# Reshaping a helical minibinder against a cichlid CARD protein

The target, a CARD domain-containing protein from Cichlidae (possibly a single domain of it): KCSFQMLKNVIQACKHFVDKHRVQLIQRVSNVAPILDDLLGSDVISQESYHSIMALPTSQDKMRTLYSHLNTERCNDIFYKILLENEKHLIDEFSAK

The starting design, a 75-residue minibinder: SRELERNVRALINAAKALAGQEDPHDPLVRELNRLIRQLENARSASDKLFLMRRIIRVMEKIIPQAEAKERAANQ

The binder meets the target with its first and third helices. At the outset they cover a largely nonpolar strip formed by target Cys2, Phe4, Leu7, Val10, Ile11 and Cys14, while binder Glu60 and Glu67 form salt bridges with target Lys15 and Lys8, respectively.

Every structure and effect on binding described here is a computed estimate, plausible but never measured. Each step makes one or more replacements in the template, meaning the best binder design so far.

## The third helix and the edges of the site

Introduce Arg54Gln with Ala72Arg, and what you get is no real shift in predicted binding. Both positions lie on the binder's third helix, and neither holds a lasting contact with the target before or after. Removing a positive charge in one place and adding one in another appears to matter little here, and the template stays.

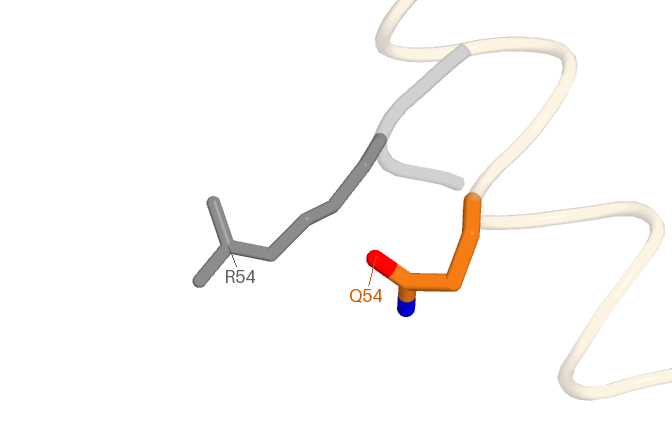
Arg54Gln, with the old side chain gray and the new one orange; target residues, blue in close-ups, are too distant to be drawn here. Only one of the repeated predictions is pictured each time, with dashes for its possible hydrogen bonds; the text counts only contacts that most of the models share.

The Ala17Gln variant is built from the template, and it is predicted to be neither stronger nor weaker. On the first helix, alanine rests against target Cys2, and the longer, polar glutamine does the same without finding another partner. The template keeps alanine.

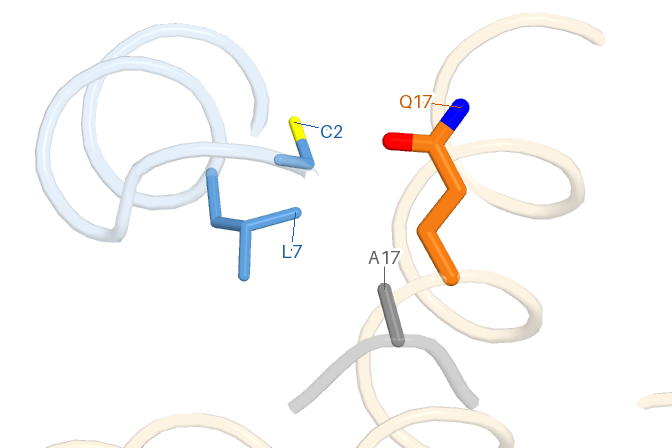
Ala17Gln beside target Cys2 and Leu7.

Let's talk about Ser46Gly with Arg54Gln. The pair leaves modelled binding about where it is. Neither third-helix position engages the target in either form. Glycine often destabilizes a helix, but no net cost shows here, and the template is unchanged.

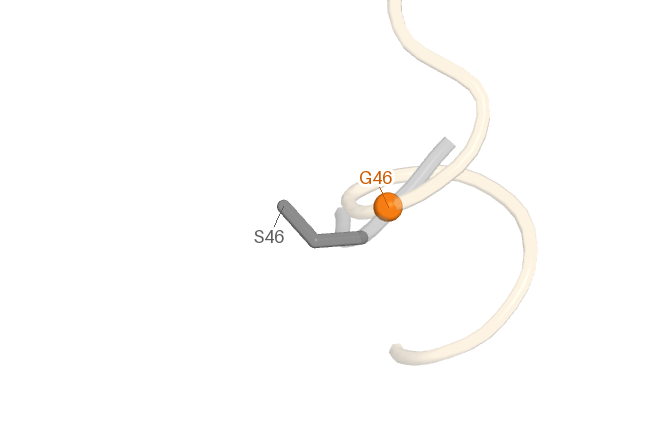
Ser46Gly, with no target residue near enough to draw.

With Ala45Ser, Arg54Gln and Lys69Arg, the binder is expected to hold the target much as before. These third-helix residues, old and new, have no stable partner on the target, which probably explains the indifference. None is adopted at this step.

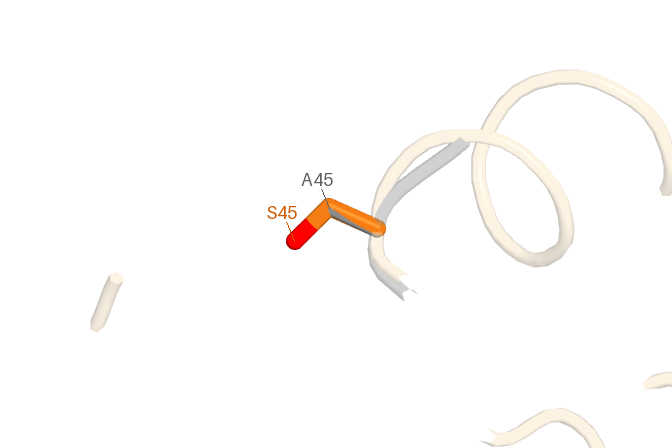
Ala45Ser, with the old binder laid onto the new pose and no target residue within drawing range.

Next is Arg53Ala, and the predicted call is better. On the third helix, arginine donates a hydrogen bond to the backbone of target Leu70. Alanine gives that up and sits against target Tyr80 as the binder shifts its pose. Binder Glu3 and Leu4 now reach target Phe17, and Glu3 pairs with target Lys20. In exchange, binder Asn7, Leu49 and Ile56 let go of target Cys14, Glu73 and Ile11, respectively.

A reasonable inference is that a methyl group fits against the aromatic ring in a way that a long, charged side chain cannot. Shrinking one residue can rearrange a whole interface. This variant becomes the template.

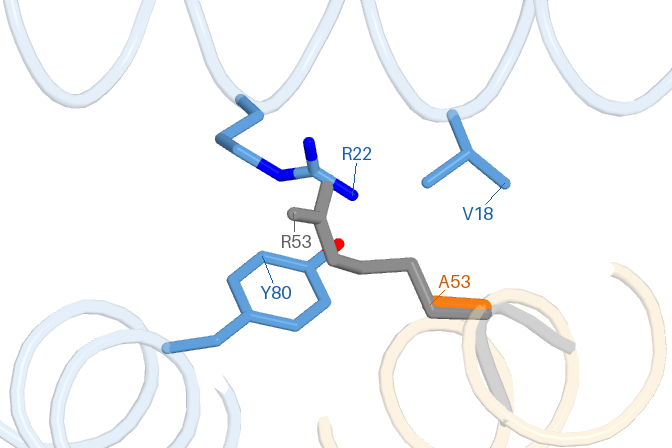
Arg53Ala among target Val18, Arg22 and Tyr80, with the old binder laid onto the new pose.

Introduce Met59Arg, and the result is a steep decline in predicted binding. Methionine, on the third helix, lies against target Ile11, whereas the arginine variant cannot be placed on the target with confidence. A bulky, charged group is probably hard to accommodate beside this nonpolar strip, where it would lose water without good compensation. The replacement is dropped.

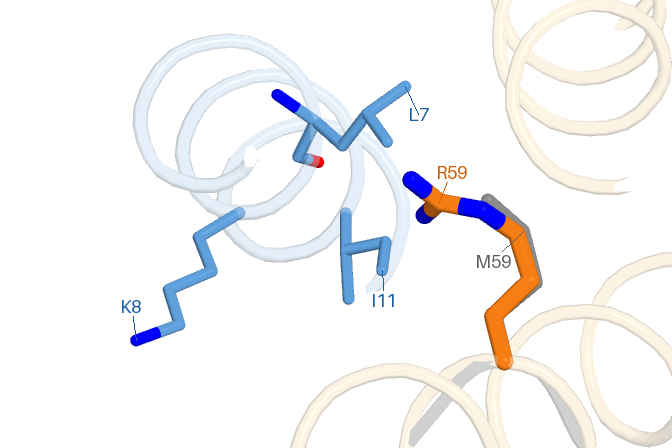
Met59Arg near target Leu7, Lys8 and Ile11, with the variant laid onto the earlier design's pose.

## Around the ends of the first helix

Built from the template, the Ser1Asn variant is computed to bind about equally well. Serine at the binder's amino terminus touches target Ser95, and asparagine only grazes it. This peripheral contact seems to contribute little, and serine stays.

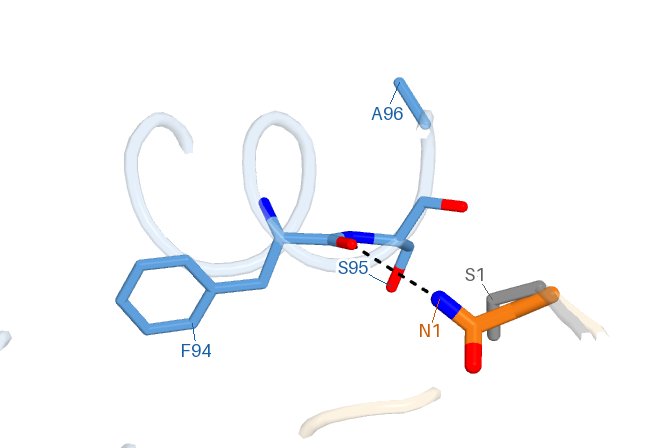
Ser1Asn beside target Phe94, Ser95 and Ala96.

Consider Glu3Asp, which makes no appreciable difference to predicted binding. Glutamate, early in the first helix, leans on target Phe17 and forms a salt bridge with target Lys20. Aspartate, a methylene shorter, loses the bridge and just brushes the ring. Salt bridges at the rim of an interface are often worth little because water competes for both charges, and that may apply here. The template retains glutamate.

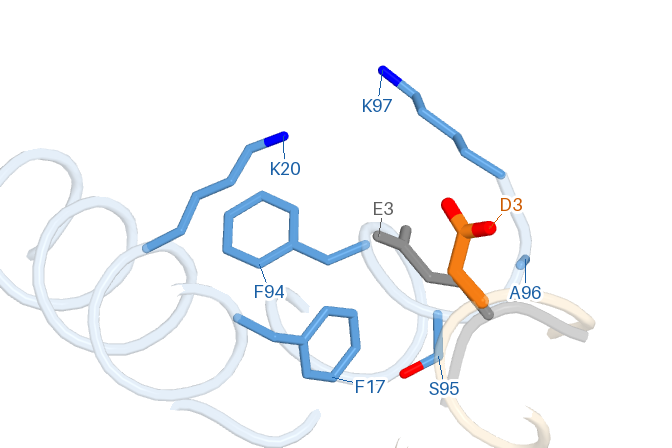
Glu3Asp with target Phe17, Lys20 and the stretch from Phe94 to Lys97.

With Ala17Gln and Ser46Gly together, the binder is predicted to bind more avidly. Gln17 keeps alanine's contact with target Cys2. On the third helix, Ser46 skims target Leu84, Lys88 and Ile91, and glycine stays in faint contact with Leu84 and Ile91. These contacts do not explain the gain.

Both replacements appeared in neutral steps earlier, but separately and before the pose shifted, so either the pairing or the new setting could matter. Both enter the template.

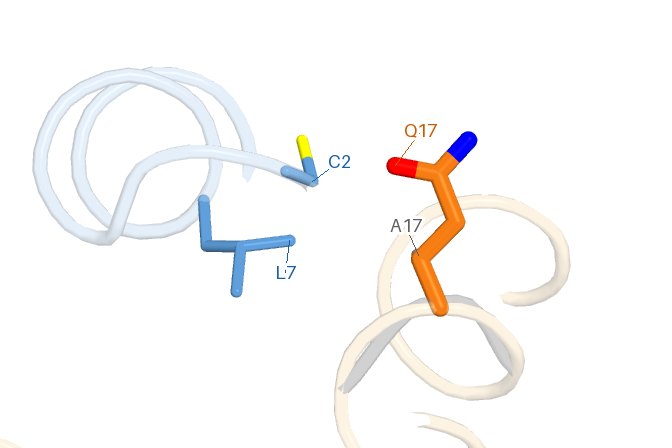
Ala17Gln next to target Cys2 and Leu7.

## The charged flanks and the Tyr80 patch of the target

For Leu18Met, Glu60Lys and Lys61Arg, the predicted call is far worse. In the template, Leu18 on the first helix meets target Leu7. On the third, Glu60 lies against target Ile11 and pairs with target Lys15, while Lys61 pairs with target Glu73. The variant has no reliable modelled placement.

The charge reversal at binder position 60 is the natural suspect, since it would set lysine against lysine. The other replacements are chemically milder, but this step cannot separate their effects. All are discarded.

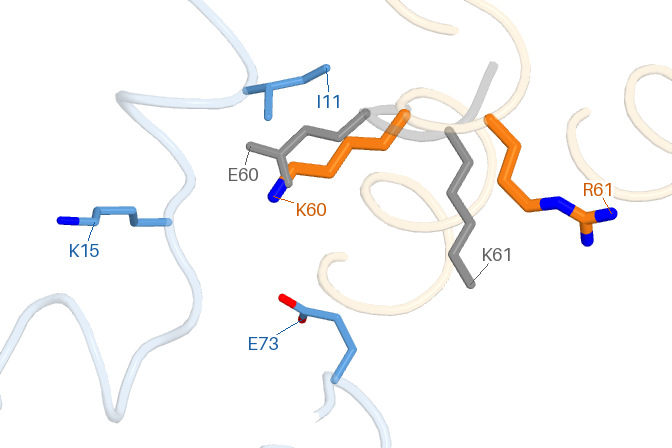
Glu60Lys and Lys61Arg with target Ile11, Lys15 and Glu73.

Introduce Phe50Trp, and you get a decline in predicted binding. The third-helix phenylalanine nestles among target Asp77, Tyr80, Lys81 and Leu84. Tryptophan still contacts Tyr80, Lys81 and Leu84, and it forms a hydrogen bond to the backbone of Asp77. The contacts show no obvious defect, though the larger ring may fit the patch less comfortably. An added hydrogen bond is no guarantee of improvement, and phenylalanine stays.

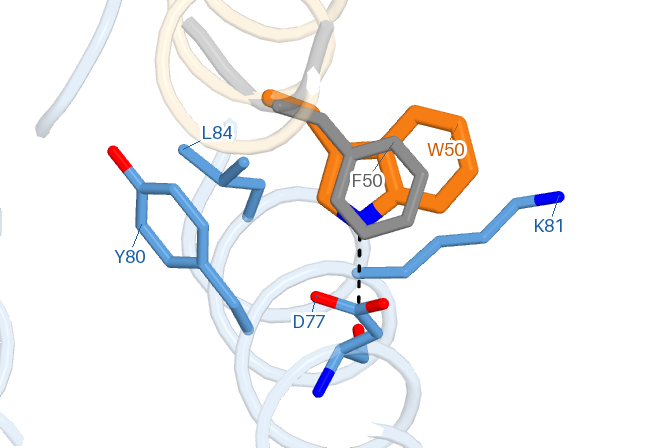
Phe50Trp among target Asp77, Tyr80, Lys81 and Leu84.

The variant carrying Ser1Thr and Arg57Glu is predicted to be a much weaker binder than the template. At the terminus, threonine trades serine's contact with target Ser95 for a light touch on Ser95 and Ala96. On the third helix, Arg57 forms salt bridges with target Glu73 and Asp77, whereas glutamate puts a negative charge close to Glu73. Binder Leu49 and Phe50 also lose hold of target Leu84.

Since binder position 1 tolerated asparagine, repulsion at position 57 is the likelier cause, although it is not tested alone. Neither replacement is kept.

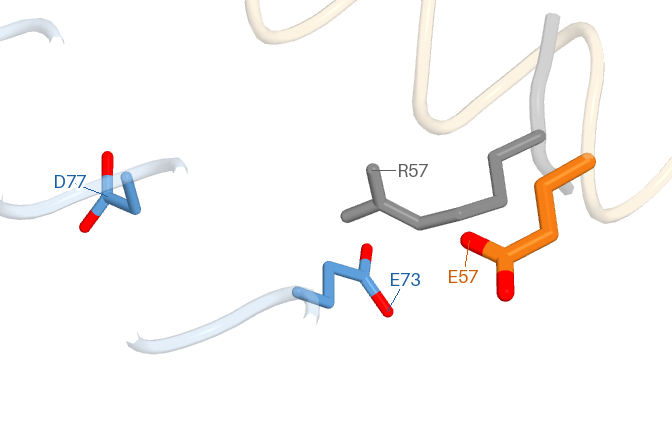
Arg57Glu facing target Glu73 and Asp77.

Let's turn to Arg54Gln, Arg57Lys and Met59Ser, all on the third helix. Together they help predicted binding. Position 54 only grazes target Asp77 in either form, and Lys57 preserves the salt bridges with target Glu73 and Asp77. Ser59 largely withdraws from target Ile11, which binder Ile56 now reaches again. Binder Leu18 and Glu70 gain contact with target Phe4, while binder Leu49, Met52 and Glu60 release target Phe17, Cys14 and Ile11, respectively.

The benefit may come from this redistributed packing, and no single replacement can claim it. Serine's acceptance does suggest that the trouble with Met59Arg lies in arginine's size or charge more than in losing methionine. All three pass into the template.

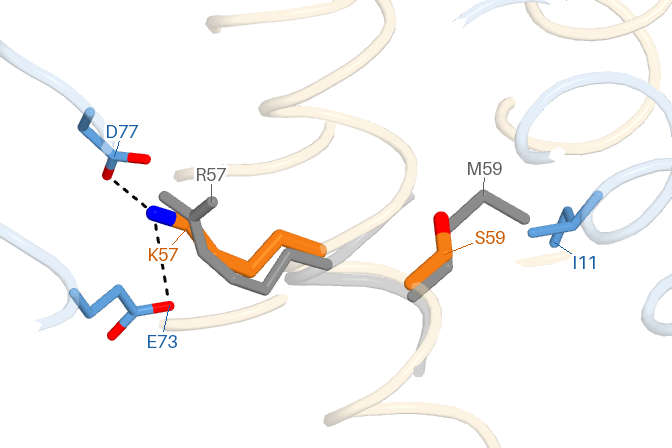
Arg57Lys and Met59Ser with target Ile11, Glu73 and Asp77.

## Nonpolar contacts along both helices

With Ser1Pro, Glu3Tyr and Leu18Lys, the binder is expected to bind far less avidly. In the template, Ser1 touches target Ser95, Glu3 rests on target Phe17, and Leu18 sits against target Phe4 and Leu7. No trustworthy arrangement emerges for the variant. Forcing lysine's charge onto the nonpolar surface that leucine covers is a plausible cause, though proline and tyrosine may contribute. The template stands.

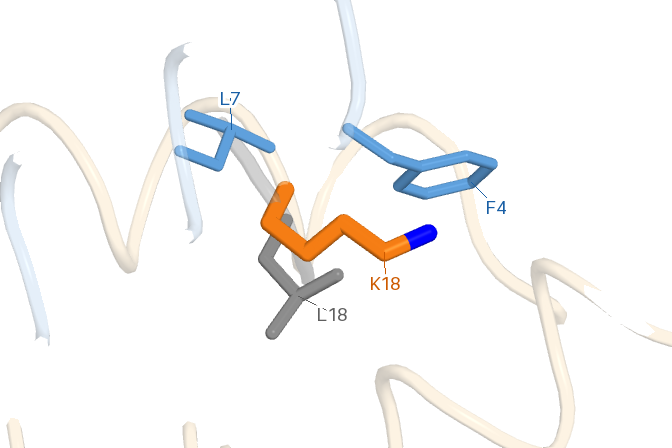
Leu18Lys near target Phe4 and Leu7, with the variant laid onto the earlier design's pose.

For Ala53Gly, Ile56Leu and Lys61Asn on the third helix, the computed verdict is worse. Glycine loses alanine's contact with target Tyr80, and asparagine loses lysine's salt bridge with target Glu73. Leucine keeps isoleucine's contacts with target Ile11, Cys14 and Lys15 and adds Val18. Elsewhere, binder Leu49 gains target Phe17 and Ile91, but binder Leu18 leaves target Leu7, and the bridge from binder Glu60 to target Lys15 breaks.

The new packing apparently fails to repay the losses, and glycine may also loosen the helix. The blame cannot be divided, and the set is left behind.

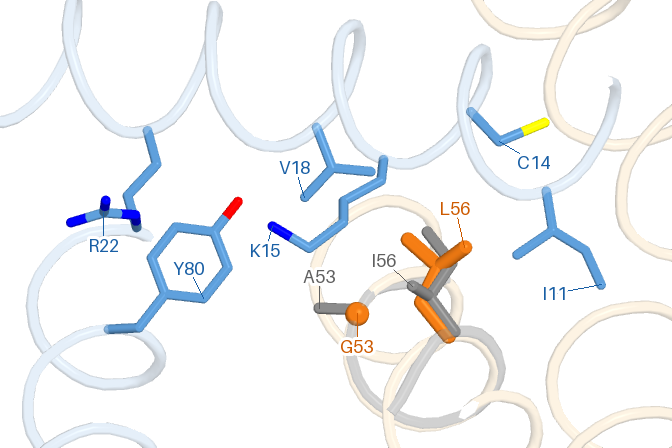
Ile56Leu and Ala53Gly with target Ile11, Cys14, Lys15, Val18, Arg22 and Tyr80.

Introduce Phe50Glu, and predicted binding falls sharply. Glutamate forms a salt bridge with target Lys81 but gives up the ring's contacts with target Tyr80 and Leu84. Binder Leu49, Ala53 and Lys61 also part from target Leu84, Tyr80 and Glu73, respectively, while binder Ser1 gains a backbone hydrogen bond to target Lys97. Read alongside Phe50Trp, this suggests that the patch prefers a nonpolar group of about phenylalanine's size. The replacement is not kept.

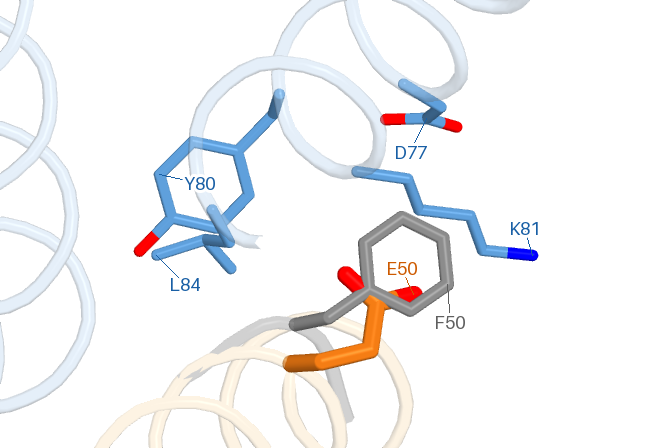
Phe50Glu among target Asp77, Tyr80, Lys81 and Leu84.

## The interface as a whole

The best design overall carries Ala17Gln, Ser46Gly, Arg53Ala, Arg54Gln, Arg57Lys and Met59Ser. It is predicted to bind far better than the starting design, and its interface is modelled with confidence.

Its sequence: SRELERNVRALINAAKQLAGQEDPHDPLVRELNRLIRQLENARSAGDKLFLMAQIIKVSEKIIPQAEAKERAANQ

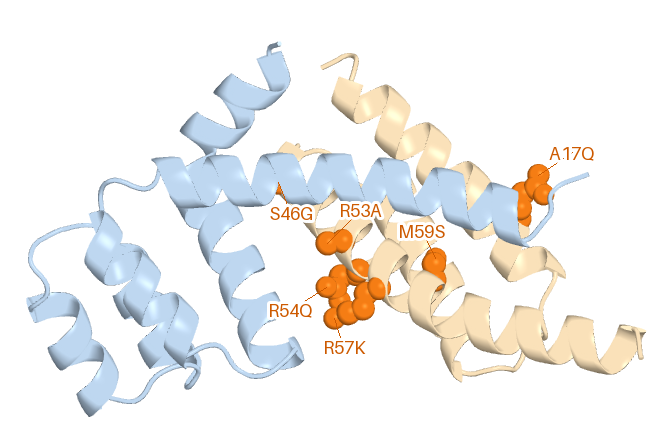
The final complex, with the target pale blue, the binder pale orange and the side chains that differ from the start as orange spheres.

The predictions favor a binder that covers both the target's nonpolar strip and its Tyr80 patch. Along the strip, they favor nonpolar side chains: binder Leu11, Ala14, Leu18 and Ile56 together cover target Phe4, Leu7, Val10, Ile11 and Cys14. At the patch, they favor phenylalanine at binder position 50, with Leu49 beside it and a small alanine at 53. Positions 50 and 53 offer especially clear evidence, because each is changed alone.

Around this packing, the predictions favor complementary charges: lysine or arginine at binder position 57 facing target Glu73 and Asp77, lysine at 61 facing target Glu73, and glutamate at 60 facing target Lys15. These preferences are inferred from combined replacements. Binder Glu67 also pairs with target Lys8, though it is never varied. There is more freedom at binder positions 1 and 3, which accept mild changes, and at 59, where serine can stand in for methionine.

The choices to avoid, by these predictions, are tryptophan or glutamate at binder position 50, arginine at 53 or 59, and probably lysine at 18 or a reversed charge at 57 or 60. A new hydrogen bond or salt bridge is not expected to make up for disturbed nonpolar packing on this target.